# An antibody Fv against a DUF7768 domain-containing protein

The starting design was an antibody Fv set against a mostly helical patch near the end of a DUF7768 domain-containing protein from the Patescibacteria group. Nothing was measured: all structures and outcomes here came from computational prediction.

Target: MKTTKLVLVSYPLEGNLLTCLDEIQKICINVQRAKYIPVAPQIFAIADKQNTDEQVRKVVLNCTKMCLSNMLVNELWMYGSVLTRDMIVSVRLASRYKIPIVPKSEIALRIFMP

Starting design: VH: QVQLQESGPGLVKPSETLSLTCTVSGGSFSDYMYSWVRQPPGKGLEWIGYIDPSGNTYYNPSLKSRLTISVDMSKSQFSLTLSSATAADTAVYYCARGRVQNGLYVLYYWGQGTLVTVSS VL: DIVMTQSPLSLPVTPGEPASISCRSSQSLLDEDGFSNVAWYLQKPGQSPQLLIYLDTIRFSGVPDRFSGSGSGTDFTLKISRVEAEDVGVYYCMQSSQRPWTFGQGTRLEIK

In silico complex, binder last:
Amino acid sequence: MKTTKLVLVSYPLEGNLLTCLDEIQKICINVQRAKYIPVAPQIFAIADKQNTDEQVRKVVLNCTKMCLSNMLVNELWMYGSVLTRDMIVSVRLASRYKIPIVPKSEIALRIFMP
Amino acid sequence: QVQLQESGPGLVKPSETLSLTCTVSGGSFSDYMYSWVRQPPGKGLEWIGYIDPSGNTYYNPSLKSRLTISVDMSKSQFSLTLSSATAADTAVYYCARGRVQNGLYVLYYWGQGTLVTVSS
Amino acid sequence: DIVMTQSPLSLPVTPGEPASISCRSSQSLLDEDGFSNVAWYLQKPGQSPQLLIYLDTIRFSGVPDRFSGSGSGTDFTLKISRVEAEDVGVYYCMQSSQRPWTFGQGTRLEIK
């Protein structure tokens, strides 16, 4: 599997973060079944019960910035029912470093594939 | 296919009100930002203002005192009125559609434009 | 109001050759995250403007990959790697970082 791609998962961290975690885990399973490697910093950040919701979002954003800015992932895959400010930051970094943006949600498709 | 079409009078007398309507067809009307942009003959583009999905309006300060942008959801239309017209308001007027999402302001679709001449 | 200054204002190009259009803002357009919001539009003869590039660098769907946008802050560039006859028209940059949104004065691209 020399050409297996690393996929950064982008998901809106709004509302109940445990619900978000459930959805992100399902996404990661589906990414793996499609023969890609999912990168989902949300799982690590939410697992730390001492993090407030704001701290979770901050940790995830910082990890996401590091992955994109250092080209540690091959693609950015966008999920969820909304497009948050932090997700827009991720899109802009992916574009800057020429990392393909793959919309997986209806809202992302409407914005990036009209 | 989403299509935008401007309509209204092509000639307006000075001091009267310039009034235009944009009709949106071929898709959903709600959940988008709608904007007006104008272009005087032989010149560049000037942003007039927009109305967001929540109904909030944002106007170019140079026009704000004379400007109203409104929406009619039942007719899939949005409108522009510009009172006290002068010759400086002579331009091709474009309606456009975009999206406002957490600082994402982009005009994806534009109408064909309609010339409005302000002359006695 | 933020002034967007384009150069050149007139750009005659031989088909197959590259073209580059500059746009400079009168002040920094950077937000707190270090990002600006500049778009590029093409107005072909007799047509309304059409979107080419948004968020400084992102190519709109259906736009050929010979078009690219670069820059950040105050200096922005649209490049066409190999100009084709269908690329003739007036190119406008637009900033949407601050209201009122403002356009550059336009760059007329013509075939020599």
């Amino acid at each position: 599997m020399k050409t297996t791609k690393l996929v950064l998962v982008s998901y809106p961290l709004e509302g109940n973060l445990l619900t978000c975690l459930d959805e992100i885990q399902k996404i990661c399973i589906n990414v793996q079944r499609a023969k890609y490697i999912p990168v989902a910093p949300q799982i690590f950040a939410i697992a730390d019960k001492q993090n407030t919701d704001e701290q979770v979002r901050k940790v995830v954003l910082n990890c996401t910035k590091m992955c994109l800015s250092n080209m540690l992932v091959n693609e950015l895959w966008m999920y969820g029912s909304v497009l948050t400010r932090d997700m827009i930051v991720s899109v802009r970094l992916a574009s800057r470093y020429k990392i393909p943006i793959v919309p997986k949600s209806e809202i992302a498709l409407r914005i990036f594939m009209p | 296919q989403v299509q935008l079409q401007e309509s209204g009078p092509g000639l307006v007398k000075p001091s009267e009100t310039l009034s235009l309507t944009c009709t949106v067809s071929g898709g959903s009307f709600s959940d988008y930002m709608y904007s007006w942009v104008r272009q005087p003959p032989g010149k560049g583009l000037e942003w007039i203002g927009y109305i967001d999905p929540s109904g909030n309006t944002y106007y170019n300060p140079s026009l704000k005192s004379r400007l109203t942008i409104s929406v009619d959801m039942s007719k899939s239309q949005f409108s522009l009125t510009l009172s006290s017209a002068t010759a400086a308001d002579t331009a091709v007027y474009y309606c456009a559609r975009g999206r406002v999402q957490n600082g994402l302001y982009v005009l994806y679709y534009w109408g064909q434009g309609t010339l409005v001449t302000v002359s006695s | 109001d933020i002034v967007m200054t384009q150069s050149p204002l007139s750009l005659p190009v031989t088909p197959g050759e590259p073209a580059s259009i500059s746009c400079r803002s009168s002040q920094s357009l950077l937000d707190e995250d270090g990002f600006s919001n500049v778009a590029w539009y093409l107005q072909k003869p007799g047509q309304s403007p059409q979107l080419l590039i948004y968020l400084d660098t992102i190519r709109f769907s259906g736009v050929p990959d010979r078009f690219s946008g670069s820059g950040s802050g105050t200096d922005f560039t649209l490049k066409i790697s190999r100009v084709e006859a269908e690329d003739v028209g007036v190119y406008y940059c637009m900033q949407s970082s601050q209201r009122p949104w403002t356009f550059g004065q336009g760059t007329r691209l013509e075939i020599k």

With each chain numbered sequentially, the site ran from target L83 to P114. In CDR-H3, heavy-chain Q101 and N102 hydrogen-bonded to the backbone of target L83, while heavy-chain L104 lay against target I88 and I111. Light-chain D33 and D56 formed salt bridges with target R85 and R92, respectively. Light-chain F35 covered the helix around target V89, and light-chain Y54, F60 and S61 met the target's closing residues, F112 to P114. Each step was made on the best design so far, called the template, and compared with it.

## The light-chain loops and the heavy-chain rim

Step 1 changed light-chain N to Q at position 37, in CDR-L1, where the asparagine only grazed target R92. The modelled interface deteriorated, and the template was kept. The glutamine could not be placed with confidence. Its extra methylene may have been awkward to accommodate, but no definite contact accounted for the result.

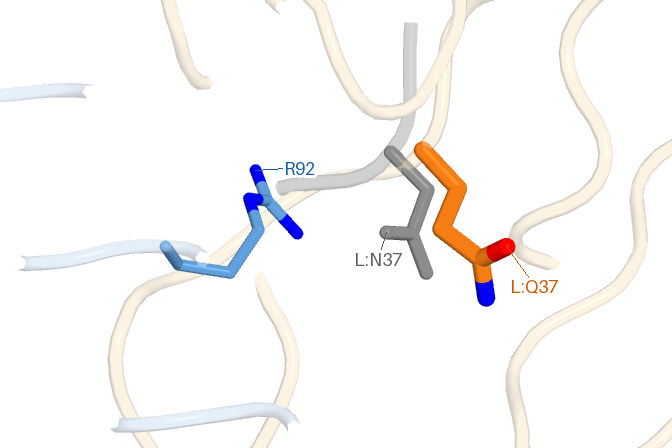
Light-chain N to Q at position 37 beside target R92, with the old side chain in gray, the new one in orange and the target's residues in blue. The close-ups each come from a single predicted structure, whose polar contacts are dashed; a bond that most other predictions lack is treated as absent in the text.

Step 2 changed heavy-chain Y to W at position 32, in CDR-H1. The tyrosine had made marginal contact with target R110. This edit was predicted to strengthen binding and entered the template. The tryptophan itself found no consistent partner, but the light chain's contacts shifted. Light-chain Y54 met target I111, light-chain I58 met target F112, and light-chain S61 hydrogen-bonded to the backbone of target M113, while light-chain F60 left target P114. The larger ring may have acted indirectly, by adjusting how the Fv sat.

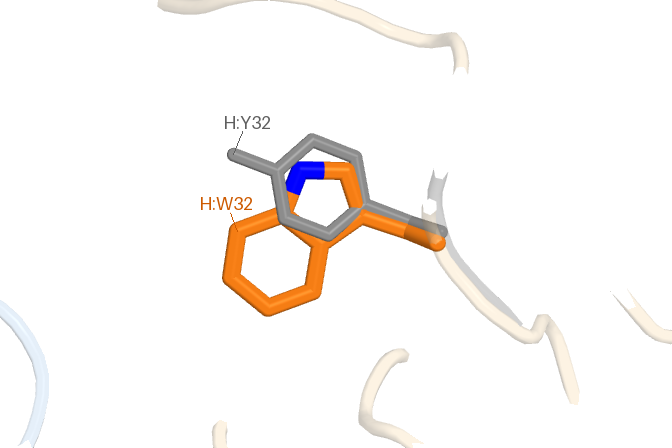
Heavy-chain Y to W at position 32, with the old binder laid onto the new pose and no target residue near enough to draw.

In step 3, the edit was light-chain I to V at position 58, a CDR-L2 residue resting on target V91 and F112. The modelled interface improved, and the valine was carried forward. It retained only the contact with target V91, while neighbouring light-chain T57 gained a hydrogen bond from its backbone to target S95. The altered side-chain shape perhaps let the loop settle more comfortably against the helix.

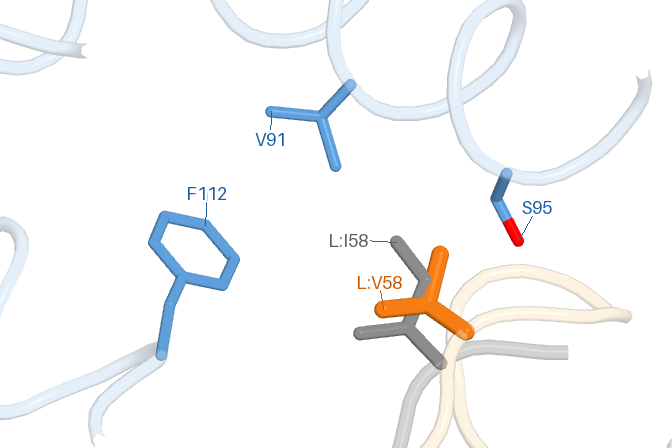
Light-chain I to V at position 58, with target V91, S95 and F112.

## Around target R85 and R110

Step 4 combined heavy-chain N to D at position 102 with light-chain L to M at position 55. The asparagine had bonded to the backbone of target L83 and touched target T84 and R85; the leucine had lain against target I88 and R92. Predicted binding weakened sharply, and neither edit was kept. The aspartate held only a packing contact with target R85, whereas the methionine kept the leucine's partners and added target V91. Gains elsewhere, including heavy-chain R99 against target I107, did not compensate. This step alone could not divide the cost between the edits.

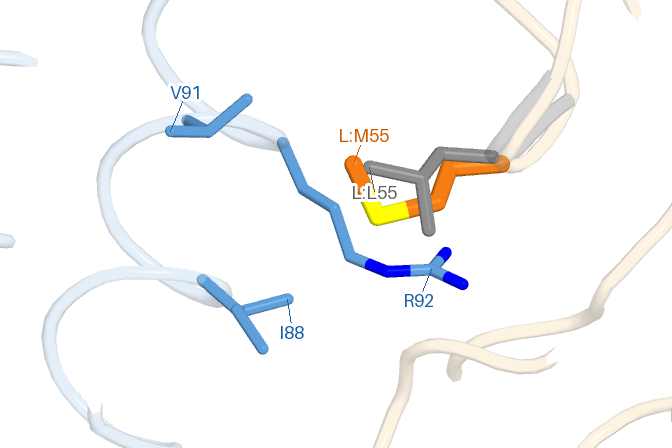
Light-chain L to M at position 55, with target I88, V91 and R92.

Step 5 reversed a charge in CDR-L1 with light-chain E to R at position 32. The glutamate had no persistent contact with the target. The modelled interface was essentially unchanged, so the template stood. The arginine also lacked a partner, which probably explained why the charge mattered little in this setting.

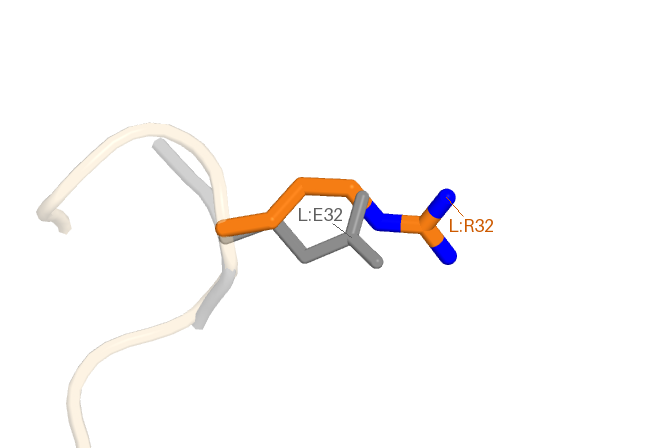
Light-chain E to R at position 32, with no target residue close enough to show.

Step 6 made heavy-chain N to D at position 102 on its own, replacing the amide that engaged target L83, T84 and R85. It was predicted to weaken binding and was set aside. The aspartate merely brushed those residues and target I88. Asparagine can donate a hydrogen bond to a backbone carbonyl and a charged aspartate cannot, so the edit probably removed an anchor without supplying another.

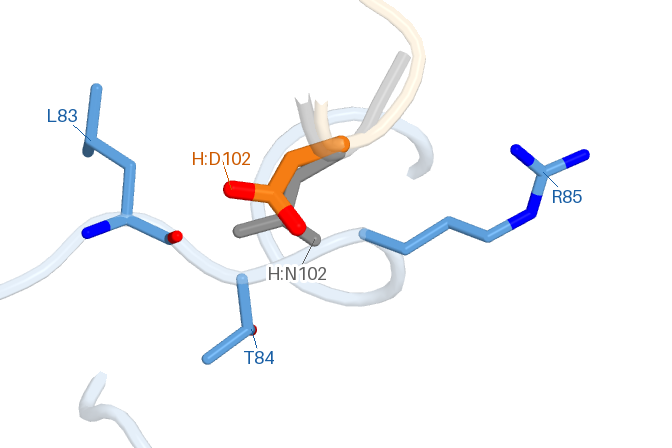
Heavy-chain N to D at position 102, with target L83, T84 and R85.

For step 7, the edit was heavy-chain S to Q at position 28, a CDR-H1 site with no stable target contact. Predicted binding stayed about level, and the serine remained. The longer glutamine just reached target R110, apparently too lightly to matter.

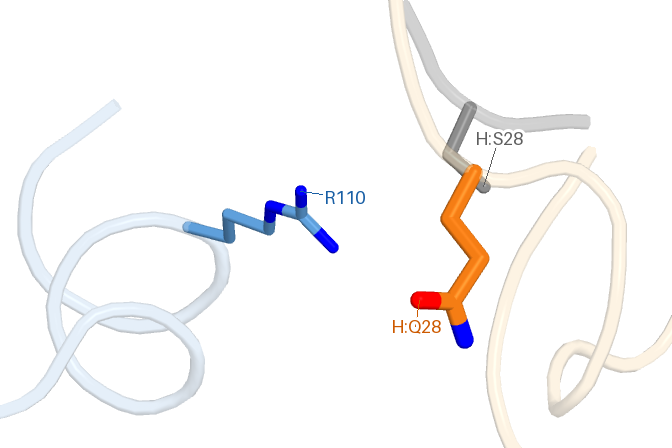
Heavy-chain S to Q at position 28, with target R110.

Step 8 changed heavy-chain Y to N at position 109, where the CDR-H3 tyrosine skimmed target R110. The modelled interface neither improved nor deteriorated appreciably, and the template was retained. The asparagine made no lasting contact, suggesting that the ring had contributed little in this pose.

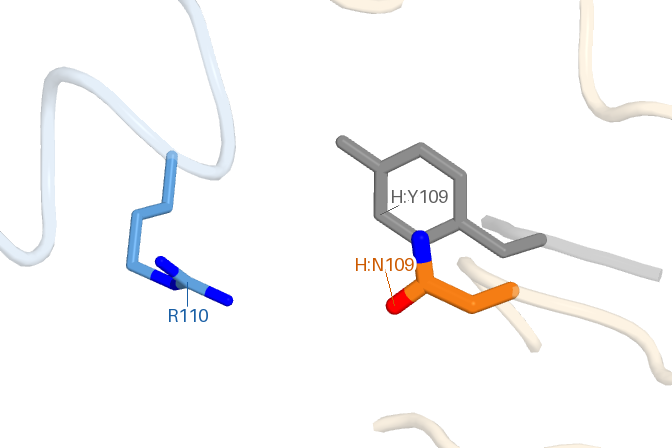
Heavy-chain Y to N at position 109, with target R110.

Step 9 paired heavy-chain N to D at position 102 with light-chain E to R at position 32. In the template, the asparagine engaged target L83, T84 and R85, and the glutamate had no regular partner. Together the edits improved the modelled interface, and both joined the template. The aspartate now packed against target R85 and formed a salt bridge with it, although the new arginine put a like charge near that same residue.

Heavy-chain Q101 gained a hydrogen bond to the backbone of target L83 and contact with target I88, and heavy-chain Y108 bonded to the backbone of target I111. Some contacts were lost, including heavy-chain L104 against target I88. Since neither edit had helped alone, the benefit depended on the pair, perhaps through a loop rearrangement that allowed the salt bridge. The contacts did not reveal how the arginine assisted.

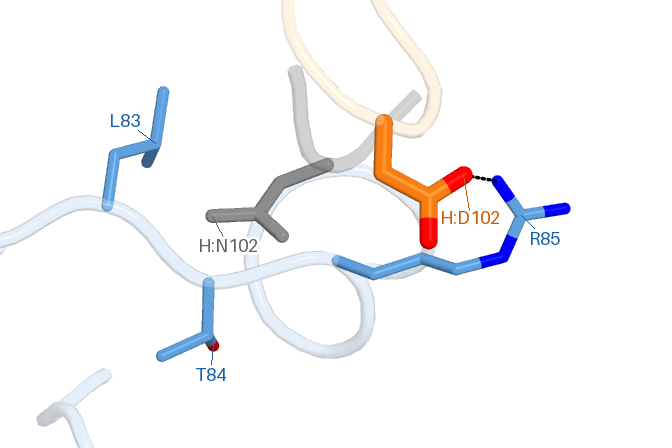
Heavy-chain N to D at position 102, shown beside target L83, T84 and R85.

## The helix around target R92

Step 10 joined heavy-chain Y to K at position 105 with light-chain L to M at position 55. The tyrosine had no sustained target contact, while the leucine sat on target I88 and R92. The pair was predicted to weaken binding and was dropped. The lysine found no partner, and the methionine kept only target R92. That arginine gained hydrogen bonds to light-chain N37 and the backbone of heavy-chain G103 but lost its salt bridge with light-chain D56. The exchange may have been unfavorable, though it could not be assigned to either edit.

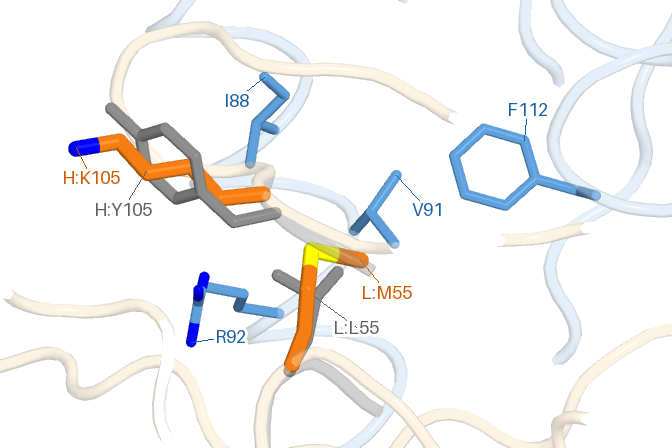
Light-chain L to M at position 55 and heavy-chain Y to K at position 105, with target I88, V91, R92 and F112.

Step 11 isolated light-chain L to M at position 55, again replacing the leucine on target I88 and R92. The modelled interface deteriorated markedly, and the leucine stayed. The methionine touched only target R92, and heavy-chain Y108 and Y109 lost their hydrogen bonds to the backbone of target I111 and P114. Methionine had now fared poorly whether it added contacts or lost them. Leucine's compact, branched shape probably supported the pose better than a flexible, unbranched chain.

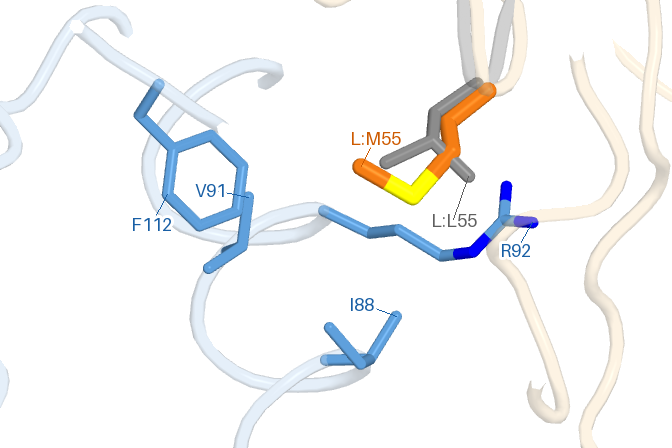
Light-chain L to M at position 55, with target I88, V91, R92 and F112.

In step 12, light-chain F to M at position 35 replaced a ring that lay across target V89 and R92. Binding was predicted to be much weaker, so the edit was discarded. The methionine kept both partners and added target L93, but heavy-chain Y108 lost its bond to the backbone of target I111. A broad, rigid ring may have suited the valine and the flat end of the arginine better, despite reaching fewer residues.

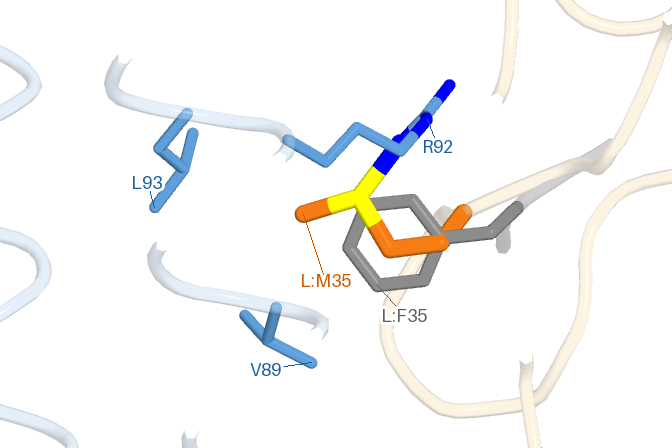
Light-chain F to M at position 35, with target V89, R92 and L93.

Step 13 combined heavy-chain Y to K at position 105 with light-chain V to L at position 58. The tyrosine had no firm partner, and the valine by then rested on target S95. Little changed in predicted binding, and the template stayed as it was. The lysine remained unengaged, while the leucine touched target S95 and F112 and bonded to the former through its backbone. Unless the edits offset each other, this position tolerated a larger side chain, so size alone seemed unlikely to explain step 3.

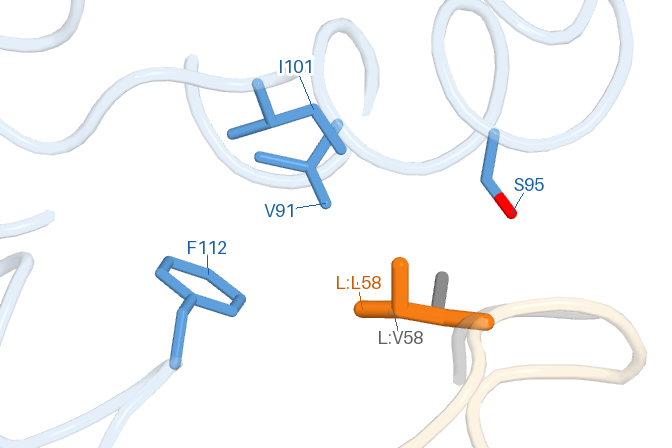
Light-chain V to L at position 58, with target V91, S95, I101 and F112.

## The heavy-chain loops and target R110 to P114

Step 14 made heavy-chain W to Y at position 32 and heavy-chain Q to K at position 101. In this template the tryptophan leaned on target R110, and the glutamine bonded to the backbone of target L83 while touching target I88. The modelled interface deteriorated severely, and both edits were rejected. The tyrosine hydrogen-bonded to target R110, but the lysine held nothing consistently. Heavy-chain D102 also lost its salt bridge, and heavy-chain R99 and Y108 lost contacts with target I111, suggesting a wider disturbance of CDR-H3.

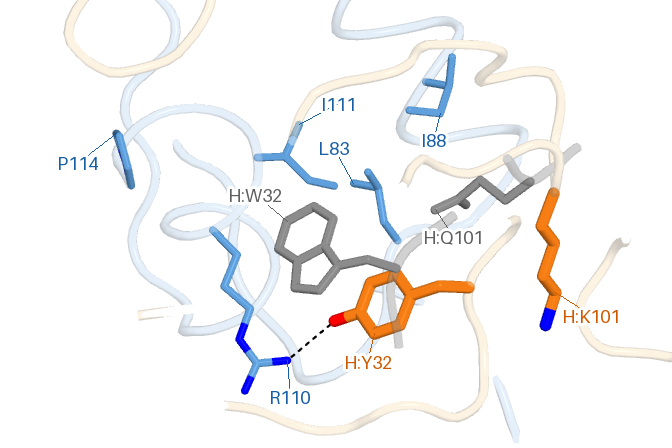
Heavy-chain Q to K at position 101 and W to Y at position 32, with target L83, I88, R110, I111 and P114.

Step 15 changed heavy-chain Y to K at position 108. The tyrosine had bonded to the backbone of target I111 and lain against target P114. A large loss in predicted binding followed, and the tyrosine was retained. The lysine only grazed target I111; the salt bridge of heavy-chain D102 and the bond from heavy-chain Y109 to target P114 also disappeared. Aromatic rings pack well against proline, and lysine probably could not replace that surface. Its charge may also have been unwelcome on this arginine-rich patch.

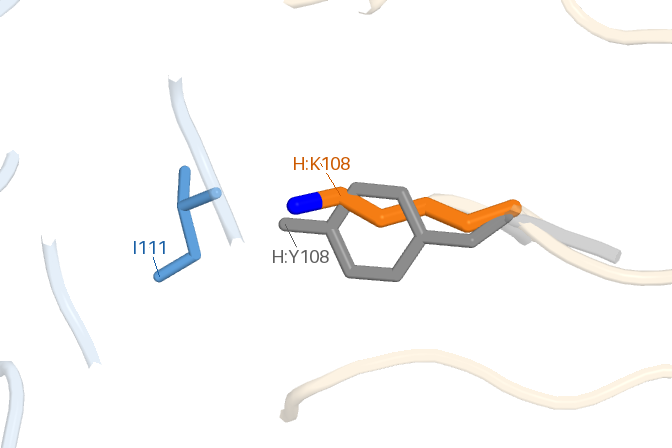
Heavy-chain Y to K at position 108 beside target I111, with the old binder laid onto the new pose.

Step 16 made heavy-chain W to Y at position 32 alone, replacing the indole that rested on target R110. The modelled interface deteriorated, leaving tryptophan in the template. The tyrosine scarcely reached the arginine, consistent with an advantage for the larger ring. The loss was smaller than in step 14, implying that the lysine at heavy-chain position 101 had carried its own cost.

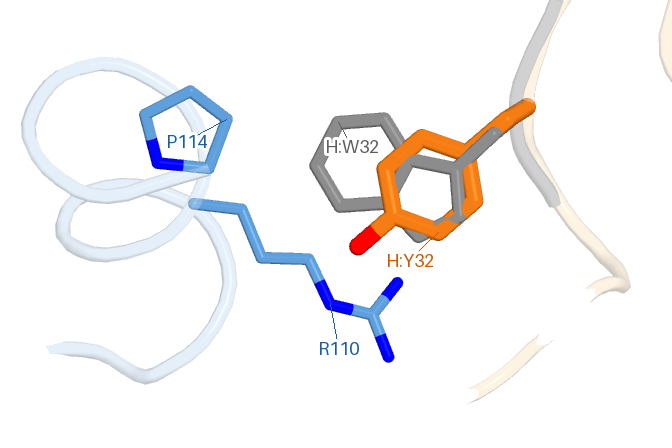
Heavy-chain W to Y at position 32, with target R110 and P114.

Step 17 paired heavy-chain D to Q at position 102 with light-chain F to W at position 60. The aspartate had formed a salt bridge with target R85, and the phenylalanine had touched target P114. The edits were predicted to weaken binding greatly and were not adopted. The neutral glutamine still lay against target R85, without the bridge, and the tryptophan met target I111 instead of the proline. Heavy-chain Y108 and Y109 lost their bonds to the target backbone. Lost charge pairing, crowding by the larger ring, or both could have been responsible.

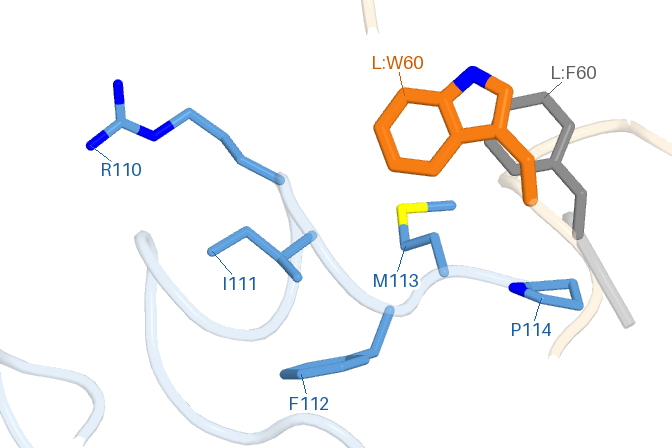
Light-chain F to W at position 60, with target R110 through P114.

## The whole interface

The best design was the template from step 9, carrying heavy-chain W32 and D102 and light-chain R32 and V58. Its modelled interface was far better than that of the starting design, and was predicted with moderate confidence.

Final design: VH: QVQLQESGPGLVKPSETLSLTCTVSGGSFSDWMYSWVRQPPGKGLEWIGYIDPSGNTYYNPSLKSRLTISVDMSKSQFSLTLSSATAADTAVYYCARGRVQDGLYVLYYWGQGTLVTVSS VL: DIVMTQSPLSLPVTPGEPASISCRSSQSLLDRDGFSNVAWYLQKPGQSPQLLIYLDTVRFSGVPDRFSGSGSGTDFTLKISRVEAEDVGVYYCMQSSQRPWTFGQGTRLEIK

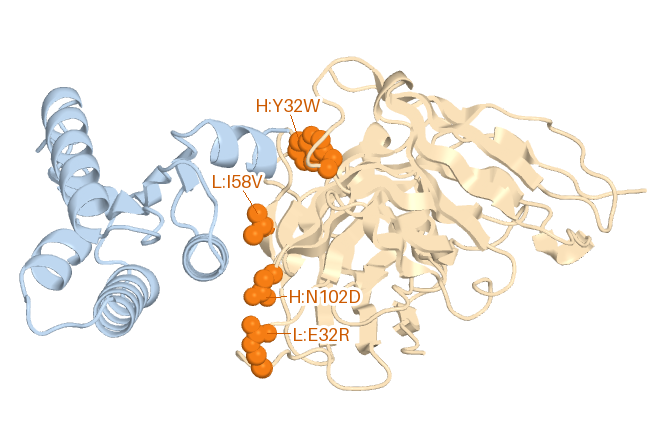
The final complex, with the target in pale blue, the binder in pale orange and side chains that differ from the start as orange spheres.

Overall, the predictions favored acidic partners for the target's arginines: light-chain D31 and D33 and heavy-chain D102 at target R85, and light-chain D56 at target R92. Heavy-chain D102 helped only alongside light-chain R32. Along the helix, they favored aromatic light-chain F35, branched light-chain L55 and valine over isoleucine at light-chain position 58, with the amide of heavy-chain Q101 holding the nearby backbone of target L83. At the target's end, they favored the large ring of heavy-chain W32 on target R110, and heavy-chain Y108 for both hydrogen bonding and packing at target I111 and P114.

The predictions argued against methionine at light-chain positions 35 and 55, glutamine at light-chain position 37, lysine at heavy-chain positions 101 and 108, and the pairing of heavy-chain Q102 with light-chain W60.